# Fitting a minibinder to an M67 metallopeptidase

How does a small helical protein grip a surface that is both oily and charged? This site on an M67 family metallopeptidase from Gemmatimonadota mixes tryptophans and prolines with arginines and acidic side chains, so a binder must cover nonpolar surface without stranding polar groups. All structures and binding effects here are model predictions, and experiments might show otherwise.

The target sequence: MRIPASAFELIRGETERAYPHECCGALLGRLRDGAAREVVRVVPLANARASERERRYLIEPGTIRALDEQARADGLEILGFYHSHPEHAPLPSAFDGEHAWPWYTYLIVAVRNGVAGEARAWVLAGDRTRFQAEELVILQEAT

The starting 75-residue binder: NMSRKEIFEKALREAEKLAKEMGYSEEEIKEILESFEELYKEYEDWEDIADEAYKEYGMVARSLVAPIKAIFEAQ

Folding the sequences together gives this model.
Amino acid sequence: MRIPASAFELIRGETERAYPHECCGALLGRLRDGAAREVVRVVPLANARASERERRYLIEPGTIRALDEQARADGLEILGFYHSHPEHAPLPSAFDGEHAWPWYTYLIVAVRNGVAGEARAWVLAGDRTRFQAEELVILQEAT
Amino acid sequence: NMSRKEIFEKALREAEKLAKEMGYSEEEIKEILESFEELYKEYEDWEDIADEAYKEYGMVARSLVAPIKAIFEAQ
Repeated sequence: MRIPASAFELIRGETERAYPHECCGALLGRLRDGAAREVVRVVPLANARASERERRYLIEPGTIRALDEQARADGLEILGFYHSHPEHAPLPSAFDGEHAWPWYTYLIVAVRNGVAGEARAWVLAGDRTRFQAEELVILQEAT
Repeated sequence: NMSRKEIFEKALREAEKLAKEMGYSEEEIKEILESFEELYKEYEDWEDIADEAYKEYGMVARSLVAPIKAIFEAQ
């Protein structure tokens, strides 16, 4: 997944502001040559269970379908989603695997002591048995 | 050796579970899977099948390609 540095910093800022709670959102963009996933727009989404002890993120399916329809009208598509892991590594949990959709990129941002740390990109295998690491490229932008 | 009908029915069960999680009705899911079957006859590349299905059905088509492909290729 290729993401502009400005968009990546917006995600990191949100993960810090939400700490100690998980935050989440959608990654909108375009498929490029060789099926490269290029992020154009970040859409923060409300975590309906921010008070839950287990720190789970949930995105309602109706919200995601509506976002997909709007993205396609704008010439974009959903490429994936992001969420934060407060005090945990940027590795998919069992809960992430149970609620993930094949094909989509899952960008996980670790947040330690309220500071955004390492981020990793993952894609759930088509049999939904395991995540595979995806290369994450932060694009430098002209100022 | 599964028949094409048996492969389609197996793919339907997996896709039904996944597409319900994404907010699709049983009728929508059935229509989408029938479209995949027709595309599989016309296109040889799963990337082309995915792109054509995405044009009509949106994001759900992206998630269904990999499990459908796995079921077809396991036979």

Each round makes substitutions in the binder and compares the result with the parent sequence, the best design so far.

## The loops and the start of helix 4

Does lysine in place of Gly58 improve recognition of the target? No, predicted recognition worsens. Both residues only graze target Arg72, but with lysine in this loop the binder shifts, losing the salt bridge from its Glu21 to target Arg128. The loop may need glycine's flexibility.

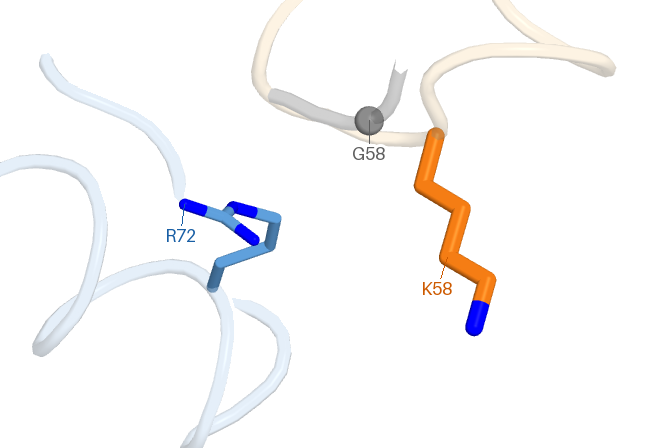
Lysine in place of Gly58 near target Arg72, with the old binder overlaid on the new pose; in close-ups, old side chains are gray, new ones orange and target residues blue. Throughout, dashed lines are the polar contacts of just the one model drawn; some don't hold up in repeat predictions, and the text doesn't count them.

Do tryptophans in place of Tyr24 and Glu28 compromise recognition? Yes, in the model they do. The new loop residue, Trp24, still rests on target Arg65 and also reaches Trp101, but Trp28 in helix 2 cannot keep glutamate's salt bridge to Arg65. The added bulk apparently fails to repay that loss.

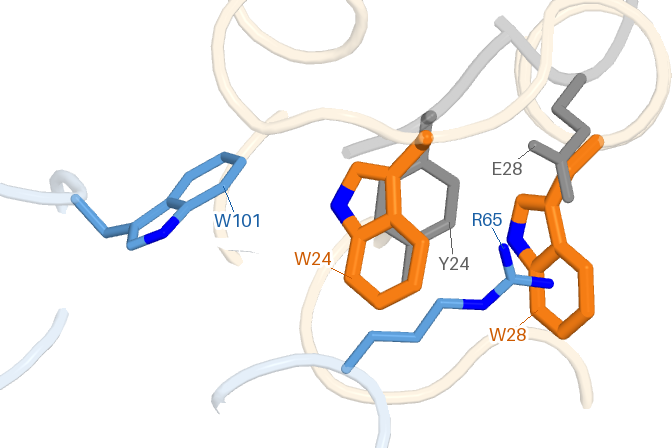
Tryptophans in place of Tyr24 and Glu28, with target Arg65 and Trp101.

Does a variant with alanine in place of Leu18, methionine in place of Tyr24 and glutamine in place of Glu56 outperform the parent sequence? No, it is predicted to do far worse. No reliable pose emerges. Alanine removes most of a helix 1 side chain that lay against target Pro102, though any of the substitutions could contribute.

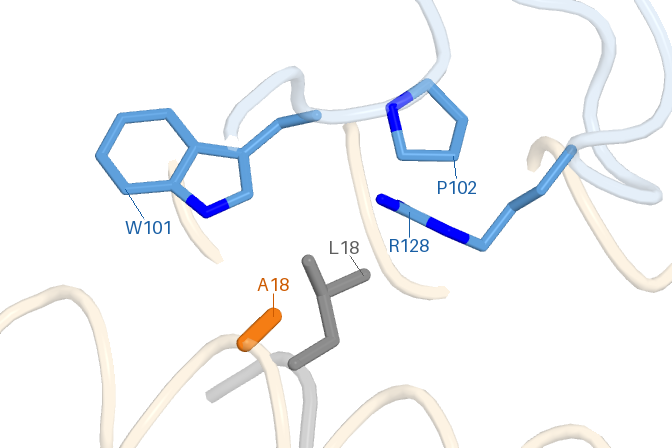
Alanine in place of Leu18, with target Trp101, Pro102 and Arg128.

If only gains in binding are worth keeping, does proline in place of Met59 qualify? It doesn't; predicted binding goes down. At the start of helix 4, methionine nestles among target Ile64, Asp68, Ile78, Trp101 and Tyr104, and its backbone hydrogen-bonds to Asp68 and Tyr104. Proline loses all of this and the pose shifts, plausibly in part because it has no backbone NH to donate.

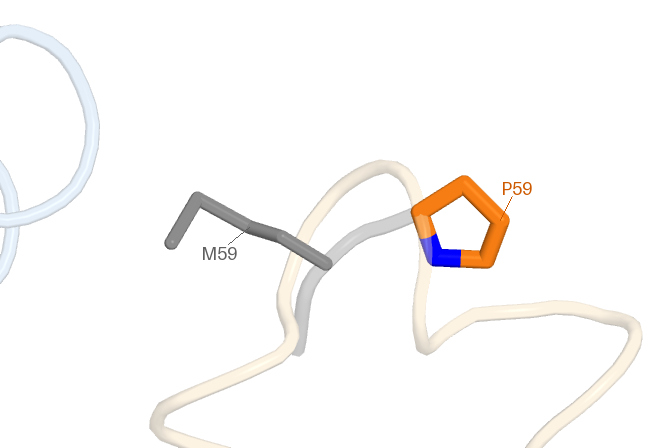
Proline in place of Met59, with the old binder overlaid on the new pose and no target residue close enough to draw.

Do glutamates in place of Met22 and Gly23, with glycine in place of Ala66, improve recognition? No, modelled recognition declines. Glu22 keeps methionine's contact with target Trp101 and adds hydrogen bonds to the target backbone at Gly62, Ile64 and Arg65. However, binder Leu18 leaves target Pro102 and the Arg128 salt bridge breaks, which may outweigh the new bonds.

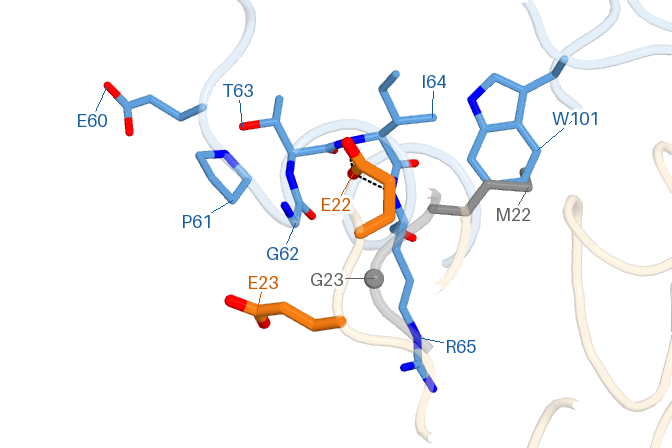
Glutamates in place of Met22 and Gly23, with target Glu60 through Arg65 and Trp101.

Do serine in place of Met59 and leucine in place of Val60 compromise recognition? No, predicted recognition improves, and this becomes the parent sequence. Serine gives up much of methionine's packing, but keeps the backbone bonds to target Asp68 and Tyr104 and adds a side-chain hydrogen bond to Tyr104. Leu60, like valine, only brushes Tyr104. The new bond may help, but the substitutions are not tested separately.

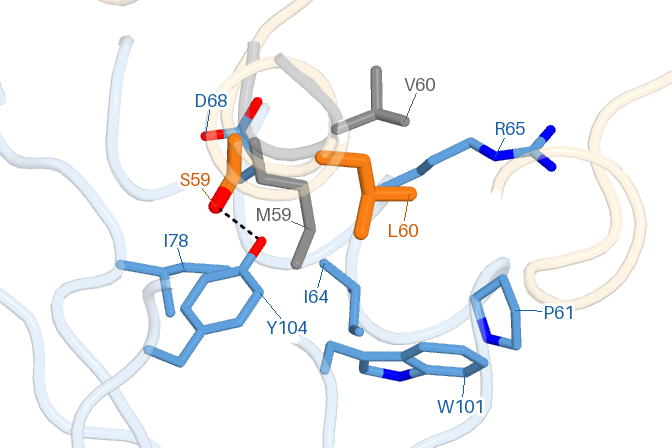
Serine in place of Met59 and leucine in place of Val60, with target residues including Asp68 and Tyr104.

Does a variant with lysine in place of Arg13 and proline in place of Ser59 beat the parent sequence? No, it is predicted to underperform. Position 13 in helix 1 has no steady target contact either way. Proline forfeits the hydrogen bonds to target Asp68 and Tyr104, making it the likelier cause.

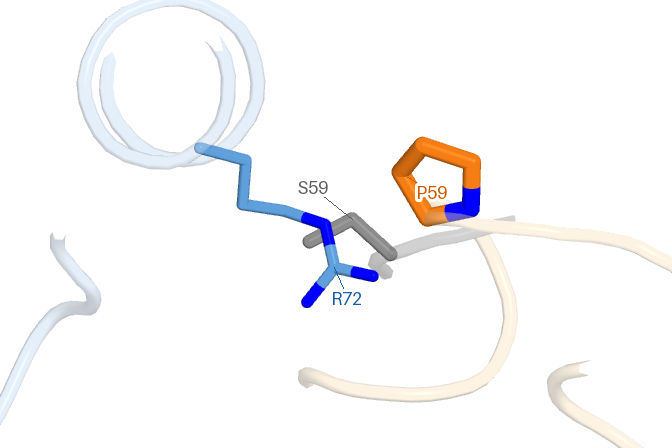
Proline in place of Ser59 near target Arg72, with the old binder overlaid on the new pose.

## Helix 1 and its neighbours

Does glutamine in place of Leu18 qualify as a gain? It doesn't; computed binding falls. In the parent sequence, leucine lies against target Trp101 and Pro102. Glutamine only skims the surface, and the nearby salt bridge to target Arg128 disappears. A polar amide seems a poor match for these nonpolar rings.

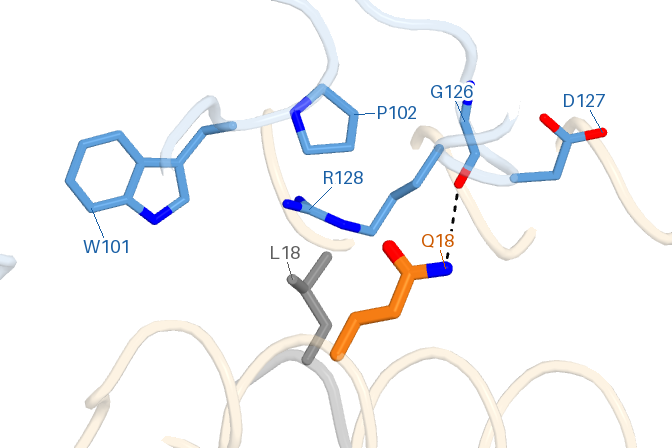
Glutamine in place of Leu18, with target Trp101, Pro102 and Gly126 through Arg128.

Do histidine in place of Leu18, threonine in place of Tyr54 and alanine in place of Ser59 improve recognition? No, predicted recognition is far worse. The model finds no convincing pose. Gone together are the leucine, the serine hydroxyl and the helix 3 ring that rested on target Arg72 and Glu77, so their effects cannot be separated.

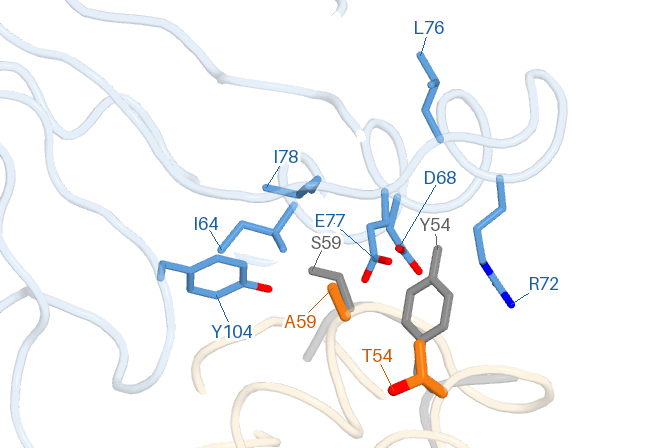
Alanine in place of Ser59 and threonine in place of Tyr54, with target residues including Asp68, Arg72, Glu77 and Tyr104.

Does leucine in place of Tyr24 compromise recognition? No, modelled recognition improves, and the parent sequence takes on Leu24. Tyrosine leaned on target Arg65, whereas leucine only lightly touches Arg65 and Pro61. The contacts do not explain this gain.

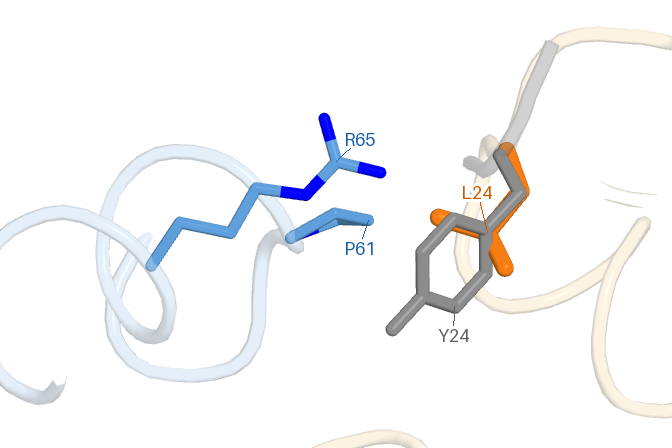
Leucine in place of Tyr24, with target Pro61 and Arg65.

Does a variant with glutamate in place of Lys5 and alanines in place of Leu18 and Arg62 outperform the parent sequence? No, it falls far behind in the prediction. Position 5 makes no steady target contact. Ala18 loses leucine's hold on target Trp101, Pro102 and Arg128, while Ala62 in helix 4 still meets target Trp103 but loses the salt bridge to Glu77. Both truncations probably cost something.

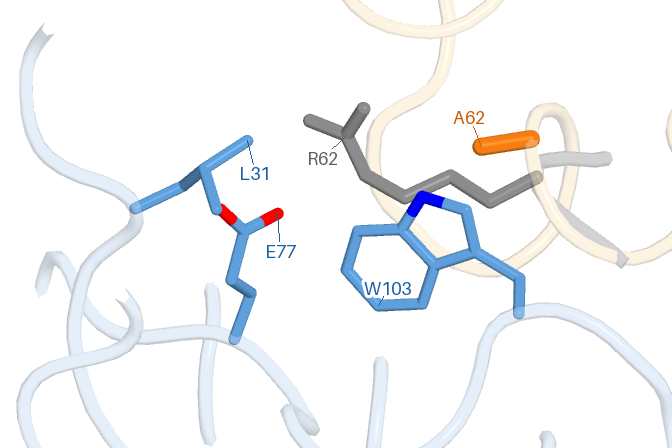
Alanine in place of Arg62, with target Leu31, Glu77 and Trp103.

Do proline in place of Glu21, alanine in place of Leu24 and glutamate in place of Pro67 earn a place? They don't; predicted binding drops sharply. Glu67 in helix 4 gains contact with target Pro102, and Ala24 still grazes Arg65. Pro21, though, gives up the salt bridge to target Arg128 and may distort helix 1, where Leu18 also loses packing.

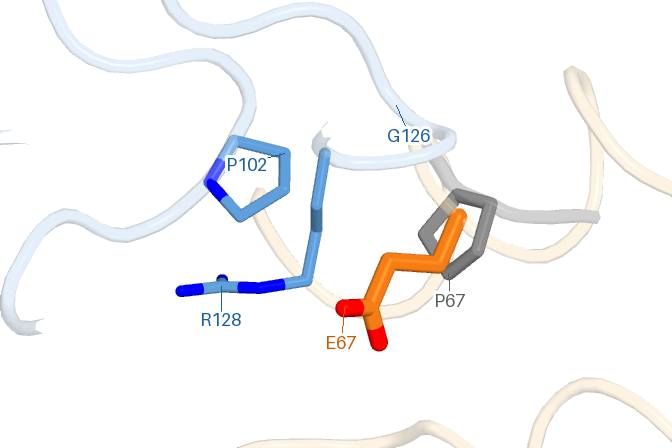
Glutamate in place of Pro67, with target Pro102, Gly126 and Arg128.

Do tryptophan in place of Glu21, alanine in place of Leu60 and lysine in place of Ala66 improve recognition? No, computed recognition is much worse. The binder adopts a different pose, with Trp21 against target Ile64, Phe81 and Trp101, and Lys66 paired with Glu77. The price is the Arg128 salt bridge and the packing that Leu60 by now makes on target Pro61 and Ile64.

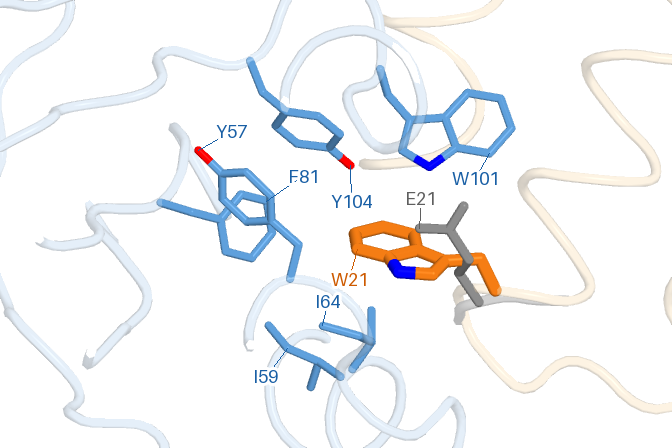
Tryptophan in place of Glu21, with target residues including Ile64, Phe81 and Trp101 and the old binder overlaid on the new pose.

## Along the face of helix 4

Do lysine in place of Arg62 and leucine in place of Ala66 compromise recognition? Yes, severely, according to the model. Leu66 keeps alanine's contact with target Pro102 and adds Trp103. Lys62 retains the positive charge but not the salt bridge to target Glu77. Arginine's reach may matter, or the leucine may crowd the interface.

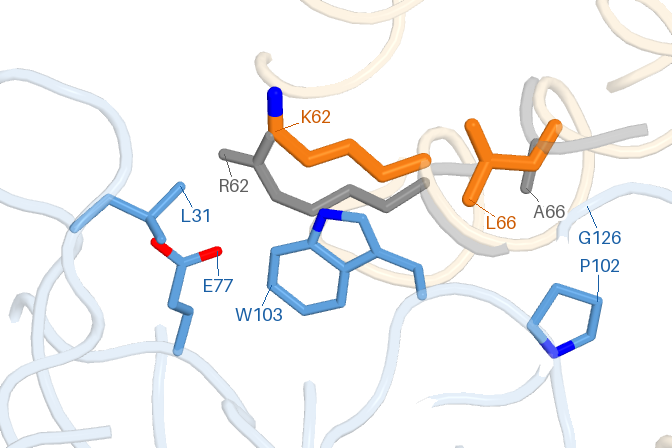
Lysine in place of Arg62 and leucine in place of Ala66, with target residues including Glu77, Pro102 and Trp103.

Does a variant with leucines in place of Phe8 and Lys10 and valine in place of Pro67 outperform the parent sequence? Yes, it is predicted to, and it becomes the new parent sequence. Positions 8 and 10 in helix 1 make no steady target contact. Valine settles against target Pro102, which proline only brushed, and restores a backbone NH to helix 4. That could explain the gain, though the leucines might help through the fold.

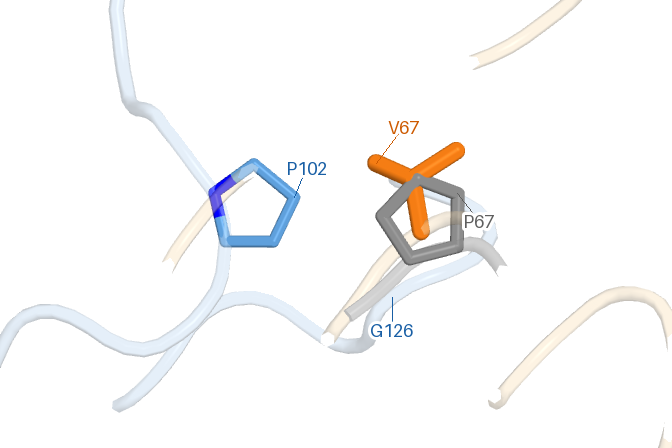
Valine in place of Pro67, with target Pro102 and Gly126.

Do proline in place of Glu56, glutamate in place of Arg62 and glycine in place of Ala66 make the cut? They don't; predicted binding falls steeply. No dependable pose is found. Glu62 would bring negative charge toward target Glu77, arginine's former partner, while proline and glycine may unsettle helices 3 and 4.

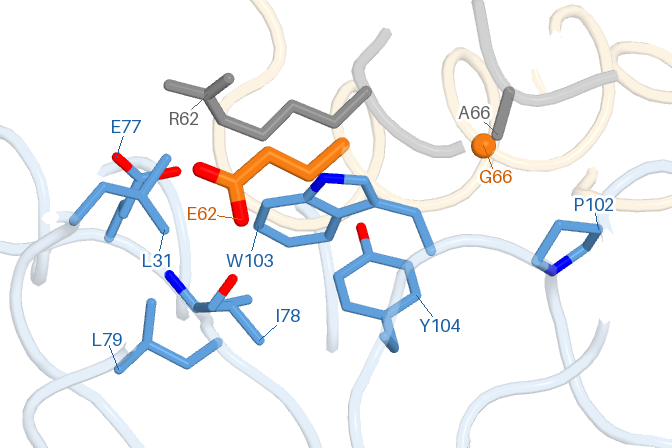
Glutamate in place of Arg62 and glycine in place of Ala66, overlaid on the earlier pose, with target residues including Glu77, Pro102 and Trp103.

Do lysines in place of Glu21 and Glu56, with glutamate in place of Ser63, improve recognition? No, modelled recognition is far worse. Lys21 turns the salt bridge with target Arg128 into a meeting of like charges, and Lys56 loses a faint contact with Arg72. Glu63 trades serine's bond to the target Pro102 backbone for one to Trp103 and presses against the nearby aromatics, while binder Ser59 loses its backbone bond to Tyr104. Repulsion and crowding may both contribute.

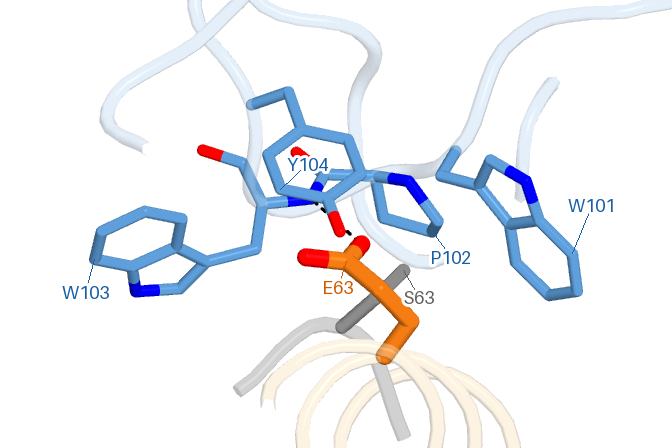
Glutamate in place of Ser63, with target Trp101 through Tyr104.

## What the target asks of a binder

The best design carries Leu8, Leu10, Leu24, Ser59, Leu60 and Val67. It is predicted to bind far better than the starting design, with a confidently modelled interface.

Its sequence: NMSRKEILELALREAEKLAKEMGLSEEEIKEILESFEELYKEYEDWEDIADEAYKEYGSLARSLVAVIKAIFEAQ

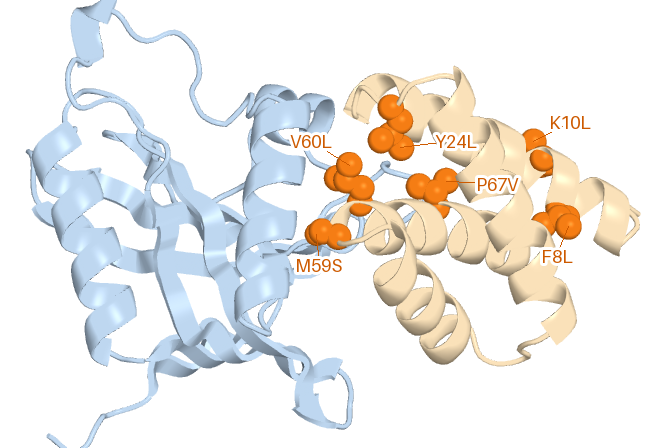
The whole final complex, with the target pale blue, the binder pale orange and side chains that differ from the start as orange spheres.

The predictions favor nonpolar cover for the target's Trp101 and Pro102. Binder Leu18, Met22 and Leu60 meet the tryptophan, while Ala66 and Val67 meet the proline. Leucine is also preferred over tyrosine at binder position 24, beside target Arg65.

Around this patch, they favor matched charges: binder Glu21 with target Arg128, Glu28 with Arg65, and Arg62 with Glu77. Binder Ser59 hydrogen-bonds to target Asp68 and Tyr104, Ser63 bonds to the Pro102 backbone, and Tyr54 rests on Arg72 and Glu77.

The clearest substitutions to avoid in the binder are proline at 59, glutamine at 18 and lysine at 58, each unfavorable on its own. Every variant that replaces Glu21 or Arg62 is predicted to bind far worse, though always alongside other substitutions. In these models, new contacts seldom make up for losing established ones.